Tuning a minibinder against a DUF4376 protein

The target is a DUF4376 domain-containing protein from an unclassified Thioalkalivibrio: MRKVTQAEIDEREKQKLIQRIARVRYEHETAGVTINGMQVATDRQSQALITGAFSSAKDAKETGEAWTIRWKSAGGWAELDADQMIDLGRAVRMHVQACFDREKELAEAVEAGSFTESMLDDGWPE

The starting binder has 64 residues: DLAEEFLYEFRQFAREQGLKEANKAFNEFMDKAAELDEDDEDEFMEEFMKILEEYREKRKKKKQ

Modelled complex:
């Protein structure tokens, strides 16, 4: 039986931490975000819908077309105009980007040997 | 990435059929998406593509 080196053990532990960080990031990424009192879902399907609606609203503003959409939130269906949809899309994009930025910071801390368990509890958006 | 795949198909449809028709299809899909399993990304894209194809077929019939 081949003995596992200390370097191989260290690399396995780093990869486990990196995978755990990614899972925690996913939890925060998909936990939803509150925007001006409205609870907005941020699961991957919701992010896809928001991306599509954002693109459509921006196109409508550029052409001057009237545009609204029915949007489902925790409080029920709401009608949004193009400006409201654009604001919503920007806020969600910022939330997701902040989650990935924090994941990168933590992964860098793992590589630098400065990662501590308590770092997973803070630094996330919201 | 689901959002990239969704946006690609949506924008291709809008290029083909126009923004107004794309928005109609999108609003119909919003009602359908509310019924889908939030963890099943394949189902999400399948149902979206079905609605897009339905709208394409309606346009073909109007031209006949």
């Amino acid at each position: 039986m081949r003995k596992v080196t200390q370097a191989e053990i260290d690399e396995r532990e780093k990869q486990k931490l990196i995978q755990r960080i990614a899972r925690v990031r996913y939890e925060h990424e998909t936990a939803g975000v509150t925007i001006n009192g409205m609870q907005v879902a941020t699961d991957r399907q919701s992010q896809a819908l928001i991306t599509g609606a954002f693109s459509s609203a921006k196109d409508a503003k550029e052409t001057g077309e009237a545009w609204t959409i029915r949007w489902k939130s925790a409080g029920g269906w709401a009608e949004l105009d193009a400006d409201q949809m654009i604001d919503l899309g920007r806020a969600v994009r910022m939330h997701v980007q902040a989650c990935f930025d924090r994941e990168k910071e933590l992964a860098e801390a793992v590589e630098a040997g400065s990662f501590t368990e308590s770092m997973l509890d803070d630094g996330w958006p919201e | 990435d689901l959002a990239e795949e969704f946006l690609y198909e949506f924008r291709q449809f809008a290029r083909e059929q126009g923004l107004k028709e794309a928005n109609k299809a999108f609003n119909e899909f919003m009602d359908k998406a509310a019924e889908l399993d939030e963890d099943d990304e394949d189902e999400f894209m399948e149902e979206f593509m079905k609605i897009l194809e339905e709208y394409r077929e309606k346009r073909k019939k109007k031209k006949q």

The target's site has a helical stretch, running from R44 and Q45 past A48, L49, G52 and S56 to D59, and a neighbouring loop and strands carrying W67, I69, R70, W71 and W77. The binder brings three helices to it. All structures and outcomes here are computational predictions, not measurements. Each mutant is compared with the baseline, the best design so far.

Would L7F with M30I hurt the binder's grip on the target? Result: Yes, it is predicted to weaken binding greatly. Binder F7 rests on target T51 as the leucine did, and I30 keeps the methionine's contacts with target L49 and W71. Binder F6 loses target G52, while binder N23 gains a hydrogen bond to S56. These small shifts don't explain so large a drop.

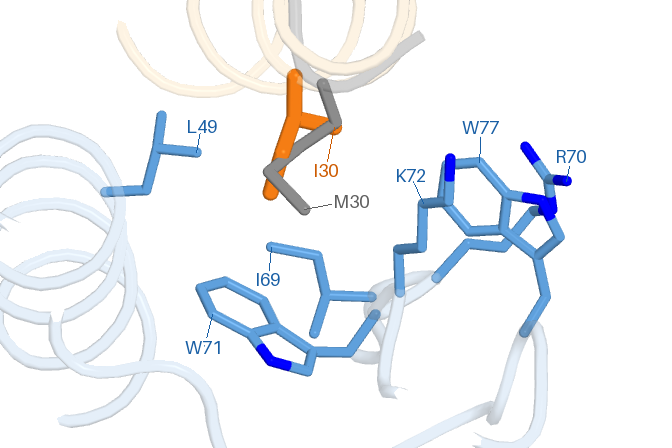
M30I near target L49, I69 and W71, with the old side chain gray, the new one orange and target residues blue. Throughout, dashed lines are the polar contacts of just the one model drawn; the text counts only contacts that most of the models share.

Does L2I with F44Y improve binding, or is it a liability? Result: It's a major liability in the prediction. In the baseline, binder L2 and F44 both lie against target Q45 and A48, with F44 also reaching L49. The mutant has no reliable placement on the target. A branch near the backbone or an added hydroxyl may fit this patch poorly.

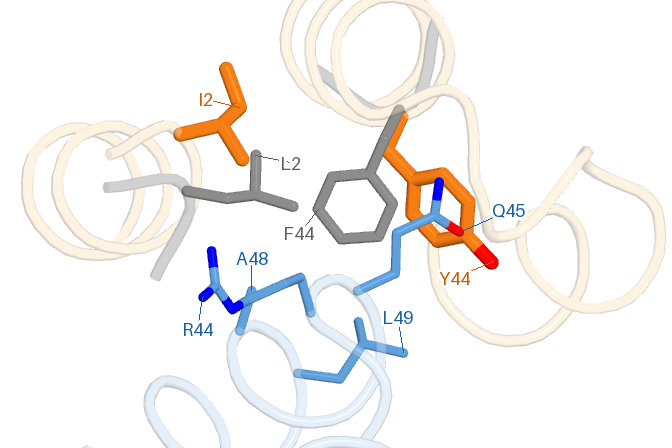
F44Y and L2I, laid onto the baseline pose, near target R44, Q45, A48 and L49.

Is the combination of L7F, N27Q and E41D likely to strengthen binding? Result: Yes, likely. The ring of F7 covers target S55 as well as T51. In helix 2, N27 only grazed the target strand, whereas the longer Q27 lies against R70 and hydrogen-bonds to its backbone. In helix 3, D41 turns a marginal contact into a salt bridge with target R44 and a hydrogen bond to Q45. Any of these could contribute, and all three changes enter the baseline.

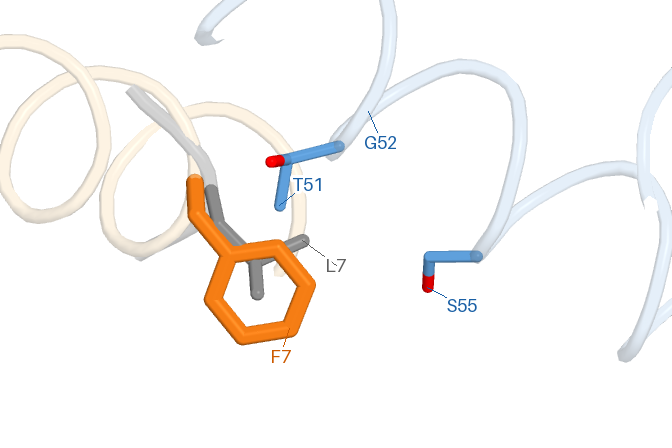
L7F beside target T51, G52 and S55.

Is predicted binding preserved, improved, or reduced following L19D, M30Y and F44L? Result: Sharply reduced, with no dependable pose. Binder L19 sat against target S56, D59 and A60, so an aspartate there could be repelled by D59. The other changes put a bulky ring where M30 met target I69 and W71, and remove the ring that covered A48 and L49.

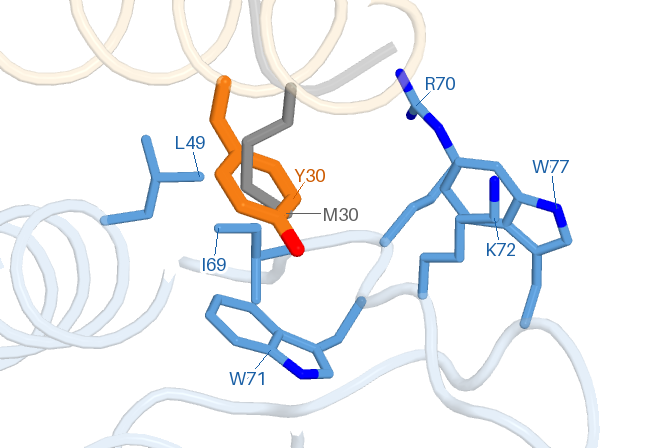
M30Y among target L49, I69, W71 and W77.

Would L19H, Q27N and F44M together loosen the binder's hold? Result: Yes, the model expects much weaker binding and cannot settle on a pose. Shortening Q27 probably forfeits its hydrogen bond to the backbone of target R70. Position 19 also becomes more polar, and F44 gives way to a flexible chain, so the blame can't be assigned.

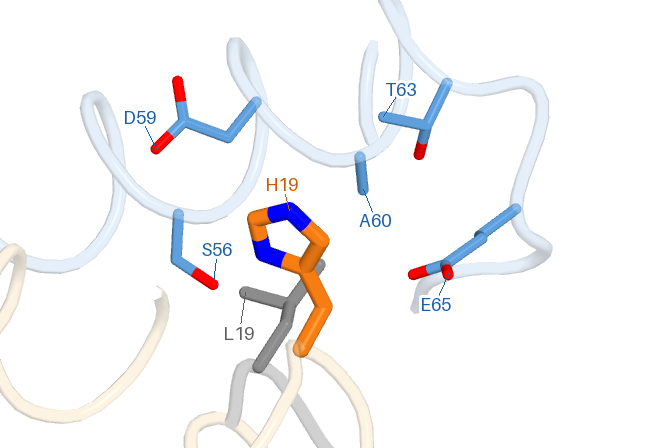
L19H near target S56, D59 and A60.

Does F26L with M30I help, or is it a liability? Result: It improves predicted binding. Binder F26 spanned target L49, G52, A53 and I69, while the smaller L26 touches only A53. One helical turn away, I30 adds target L49 and W77 to the methionine's I69 and W71, and elsewhere binder R11 regains its links to S55 and D59. Both changes are kept.

The first mutant's L7F and M30I are now both in the baseline, so their effect seems to depend on their surroundings. Perhaps trimming residue 26 lets isoleucine settle into the hydrophobic patch.

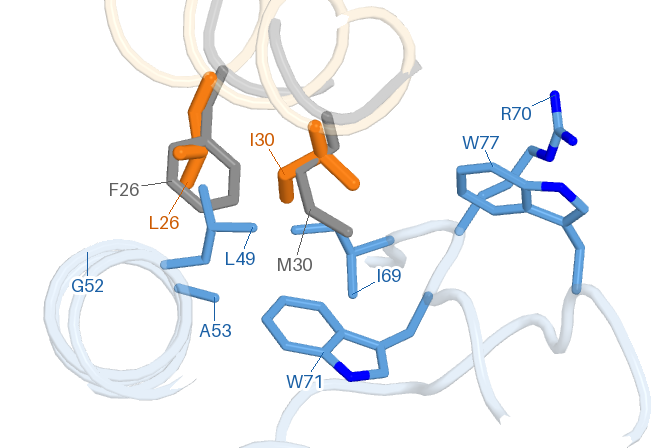
M30I and F26L against target L49, A53, I69, W71 and W77.

Is R11K with E38P likely to strengthen binding? Result: No, it is probably neutral, and the baseline stays. Lysine keeps the positive charge and, like arginine, bonds to target S55 and D59. Binder residue 38, in a loop, holds target Q45 through its backbone, and proline preserves that hydrogen bond.

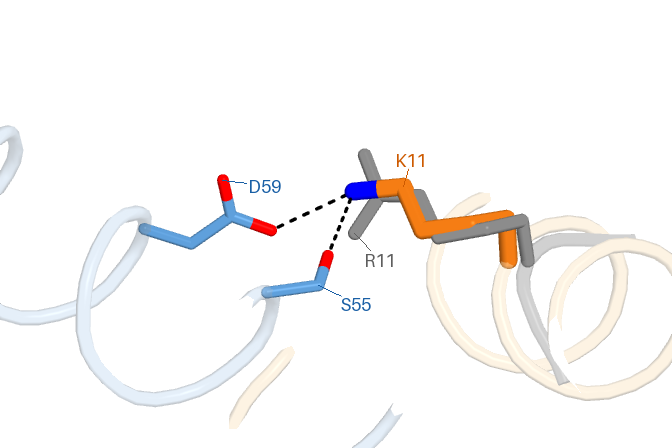
R11K beside target S55 and D59.

What happens to modelled binding following F7T, Q27I and I30M? Result: It is reduced. The small T7 hydrogen-bonds to the backbone of target G52 but gives up the ring's coverage of T51 and S55. Binder I27 touches target I69, R70 and W77, yet its side chain cannot hydrogen-bond to the strand, and M30 loses I69. The new contacts apparently don't make up for the old ones.

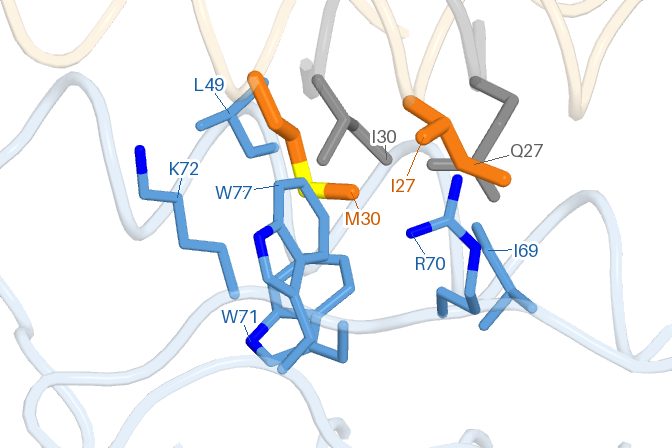
I30M and Q27I near target I69, R70, W71 and W77.

Would A3V, F6M and R11N hurt the binder's grip? Result: Yes, they are expected to weaken it. Binder V3 adds target Q47 to its contact with A48, and M6 stays on A48 and L49. The clearest loss is at position 11, where the short, neutral asparagine only brushes target S55 and has no salt bridge to D59. Since lysine was tolerated, reach and charge plausibly matter here.

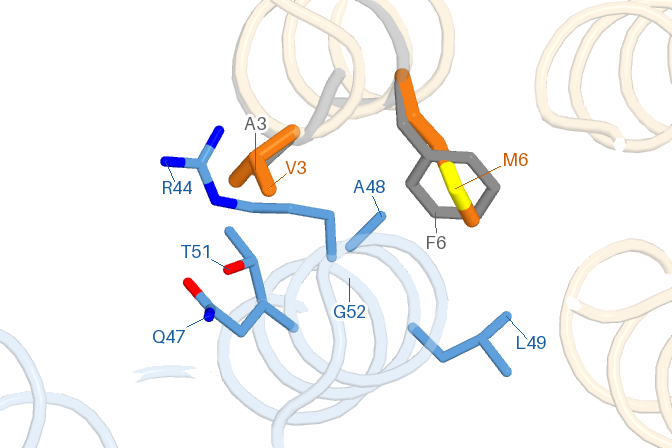
F6M and A3V near target Q47, A48 and L49.

Are F10D, F29Y and E38D an improvement or a liability? Result: A severe liability by prediction, leaving the binder's position uncertain. Binder F10 lay over target G52 and S56, where the lack of a glycine side chain leaves room for a ring. Aspartate would put a charge on that surface instead. F29Y also adds a hydroxyl near the nonpolar target L49, while E38D shortens a residue that bound through its backbone.

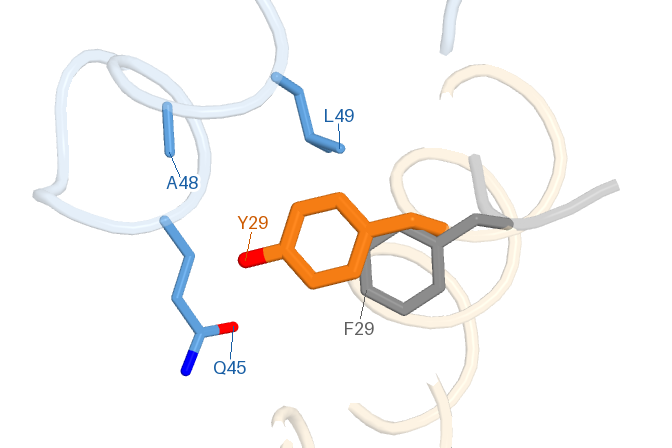
F29Y, laid onto the baseline pose, near target Q45, A48 and L49.

Is F10Y with D41L likely to strengthen binding? Result: No, it probably weakens it a great deal, and no trustworthy pose emerges. Leucine cannot make the salt bridge to target R44 or the side-chain hydrogen bond to Q45 that D41 supplied. Tyrosine keeps a ring at position 10, though its hydroxyl may be awkward near target G52 and S56.

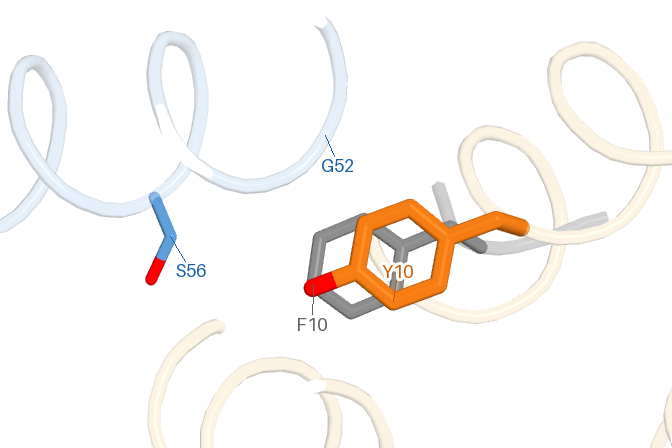
F10Y beside target G52 and S56.

Is binding expected to be preserved, improved, or reduced following Q27R and F44Y? Result: Heavily reduced, again without a clear pose. Arginine brings a positive charge to the spot where glutamine met target R70, itself positive. Tyrosine at binder position 44 also appeared in an earlier large loss, which raises suspicion of it without isolating it.

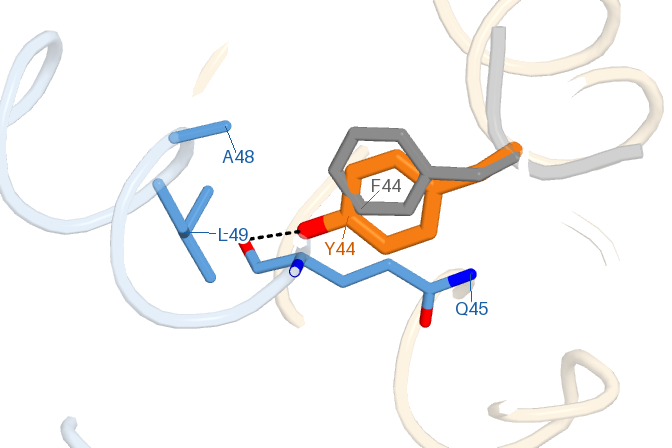
F44Y near target Q45, A48 and L49.

Would F7Y with L26N hurt the binder's hold on the target? Result: Yes, predicted binding falls steeply and the pose is unresolved. Binder L26 rested on target A53, whose methyl group offers an asparagine amide nothing to bond with. That mismatch is a plausible cause, but so is the hydroxyl added to the ring that covered target T51 and S55.

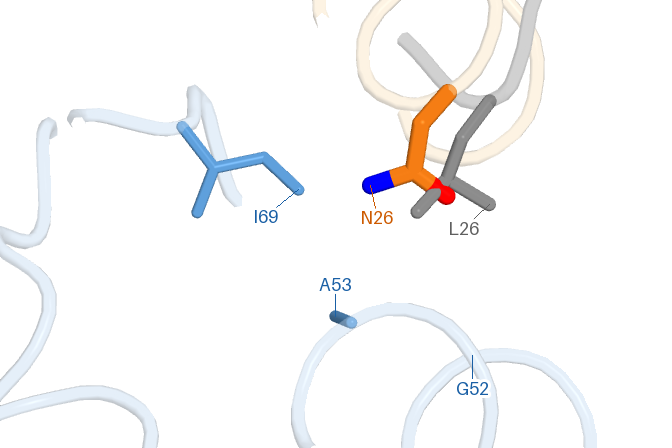
L26N, laid onto the baseline pose, near target G52, A53 and I69.

Does N23H with D31E improve binding, or set it back? Result: It improves binding in the model. Binder N23 hydrogen-bonded to target S56, whereas H23 lies against W67 and bonds to the backbone of T68. Binder D31 had only a faint contact with target W77, but the longer E31 rests on it and forms a salt bridge with R70. Both changes appear to tie helix 2 more closely to the target's strand region, and both join the baseline.

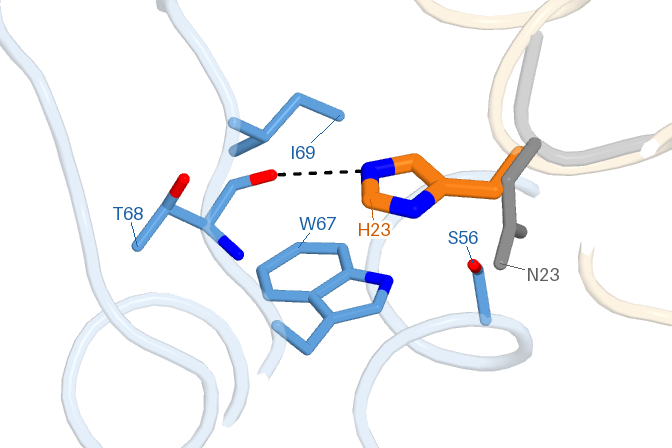
N23H among target S56, W67, T68 and I69.

Is H23M with F44Y likely to tighten binding? Result: No, it probably makes it far weaker. Methionine keeps the contact with target W67 but loses the hydrogen bond to T68. Binder Y44 bonds to the backbone of target Q45 and no longer covers A48 and L49. That suggests why tyrosine keeps turning up in large losses: it may trade nonpolar packing for a less useful polar contact.

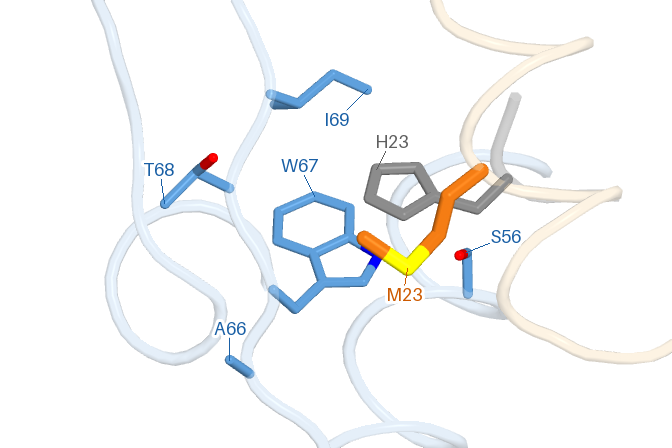
H23M beside target W67, T68 and I69.

Is computed binding preserved, improved, or reduced following F10W, L19Y and Q27R? Result: Reduced. The larger W10 lies on target S55 and S56 and leaves G52, while its binder neighbour R11 loses its bonds to S55 and D59. Binder Y19 touches target D59 as leucine did, and R27 bonds to T68 in place of R70. Arginine at 27 can therefore occur in a defined pose, though this set of changes is a net loss.

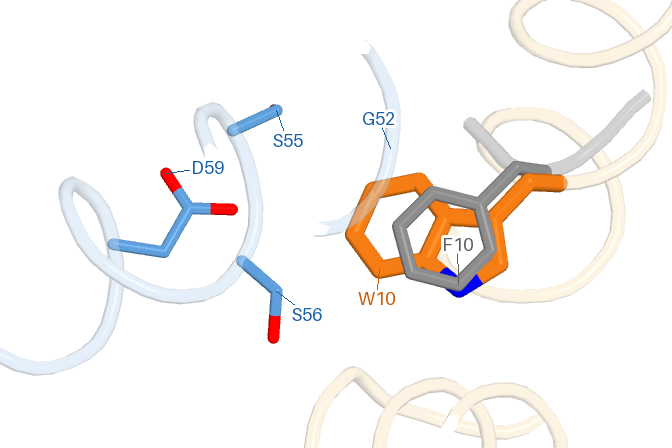
F10W near target G52, S55, S56 and D59.

Would I30V, A33E and E38D hurt the binder's grip? Result: Yes, weaker binding is predicted. Valine, one carbon smaller than isoleucine, keeps target W71 and W77 but loses L49 and I69. Binder E33 gains contact with L49 while bringing its negative charge close to target D43. With D38 retaining the backbone bond to Q45, thinner packing and charge repulsion are the likelier causes.

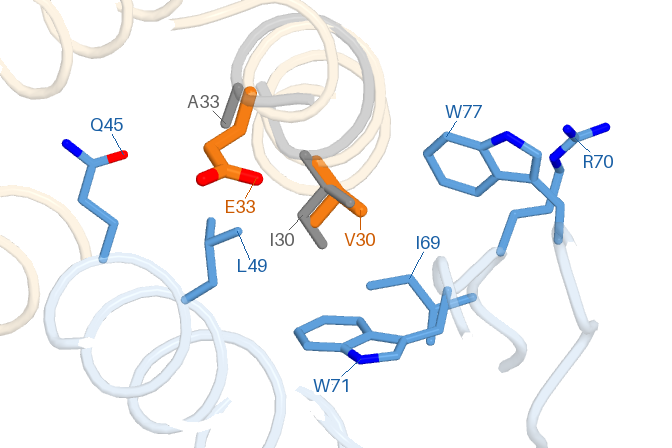
I30V and A33E near target Q45, L49, I69, W71 and W77.

Is K20R with E38K an improvement or a liability? Result: Neither; it's predicted to be neutral, and the baseline is unchanged. Binder K20 scarcely reached target E65, and R20 makes no consistent contact. Even with its charge reversed, residue 38 keeps the backbone hydrogen bond to target Q45.

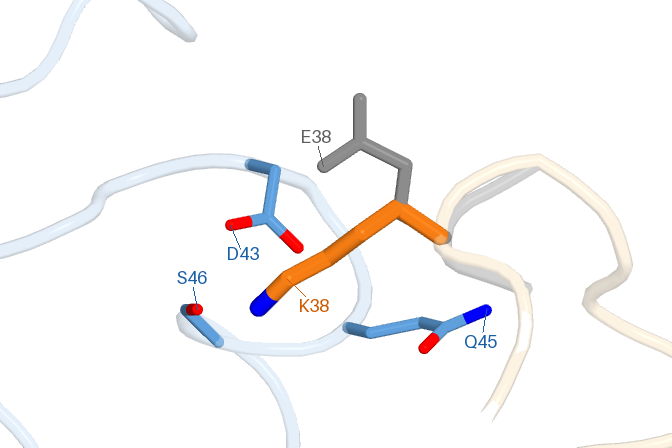
E38K near target D43, Q45 and S46.

The best design carries L7F, N23H, F26L, N27Q, M30I, D31E and E41D. Its modelled interface is confident, and it is predicted to bind far better than the starting design: DLAEEFFYEFRQFAREQGLKEAHKALQEFIEKAAELDEDDDDEFMEEFMKILEEYREKRKKKKQ

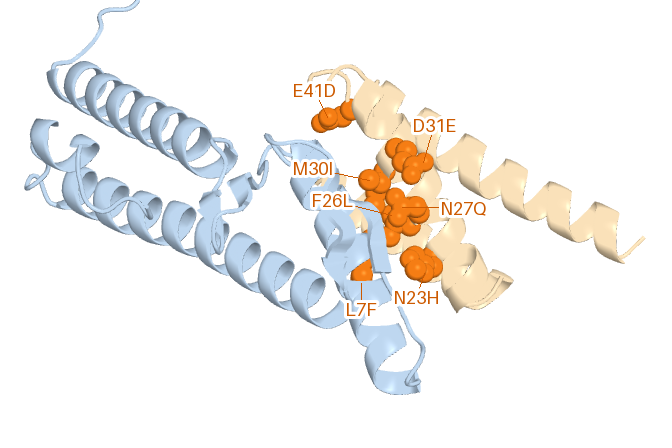
The final complex, with the target pale blue, the binder pale orange and side chains that differ from the start as orange spheres.

So what does this target want? Changes always came in groups, so lessons about single positions are inferences. Along the target helix, the predictions favor nonpolar cover: binder F6 and F44 on A48 and L49, F29 on L49, F7 on T51 and S55, F10 over G52 and S56, and L26 on G52 and A53. Isoleucine at binder position 30 suits the patch formed by target L49, I69, W71 and W77.

Around that core, they favor polar groups with the right reach. Binder H23 and Q27 bond to the target's strand backbone, E31 pairs with R70, D41 bonds to Q45, and arginine or lysine at 11 pairs with D59. Binder position 38 works through its backbone and appears tolerant.

The predictions argue against replacing binder F44 or F10, since every mutant that did so lost ground. They also discourage a polar residue at 26, a smaller one at 30, a short neutral one at 11, and acids at 19 or 33, near target D59 and D43.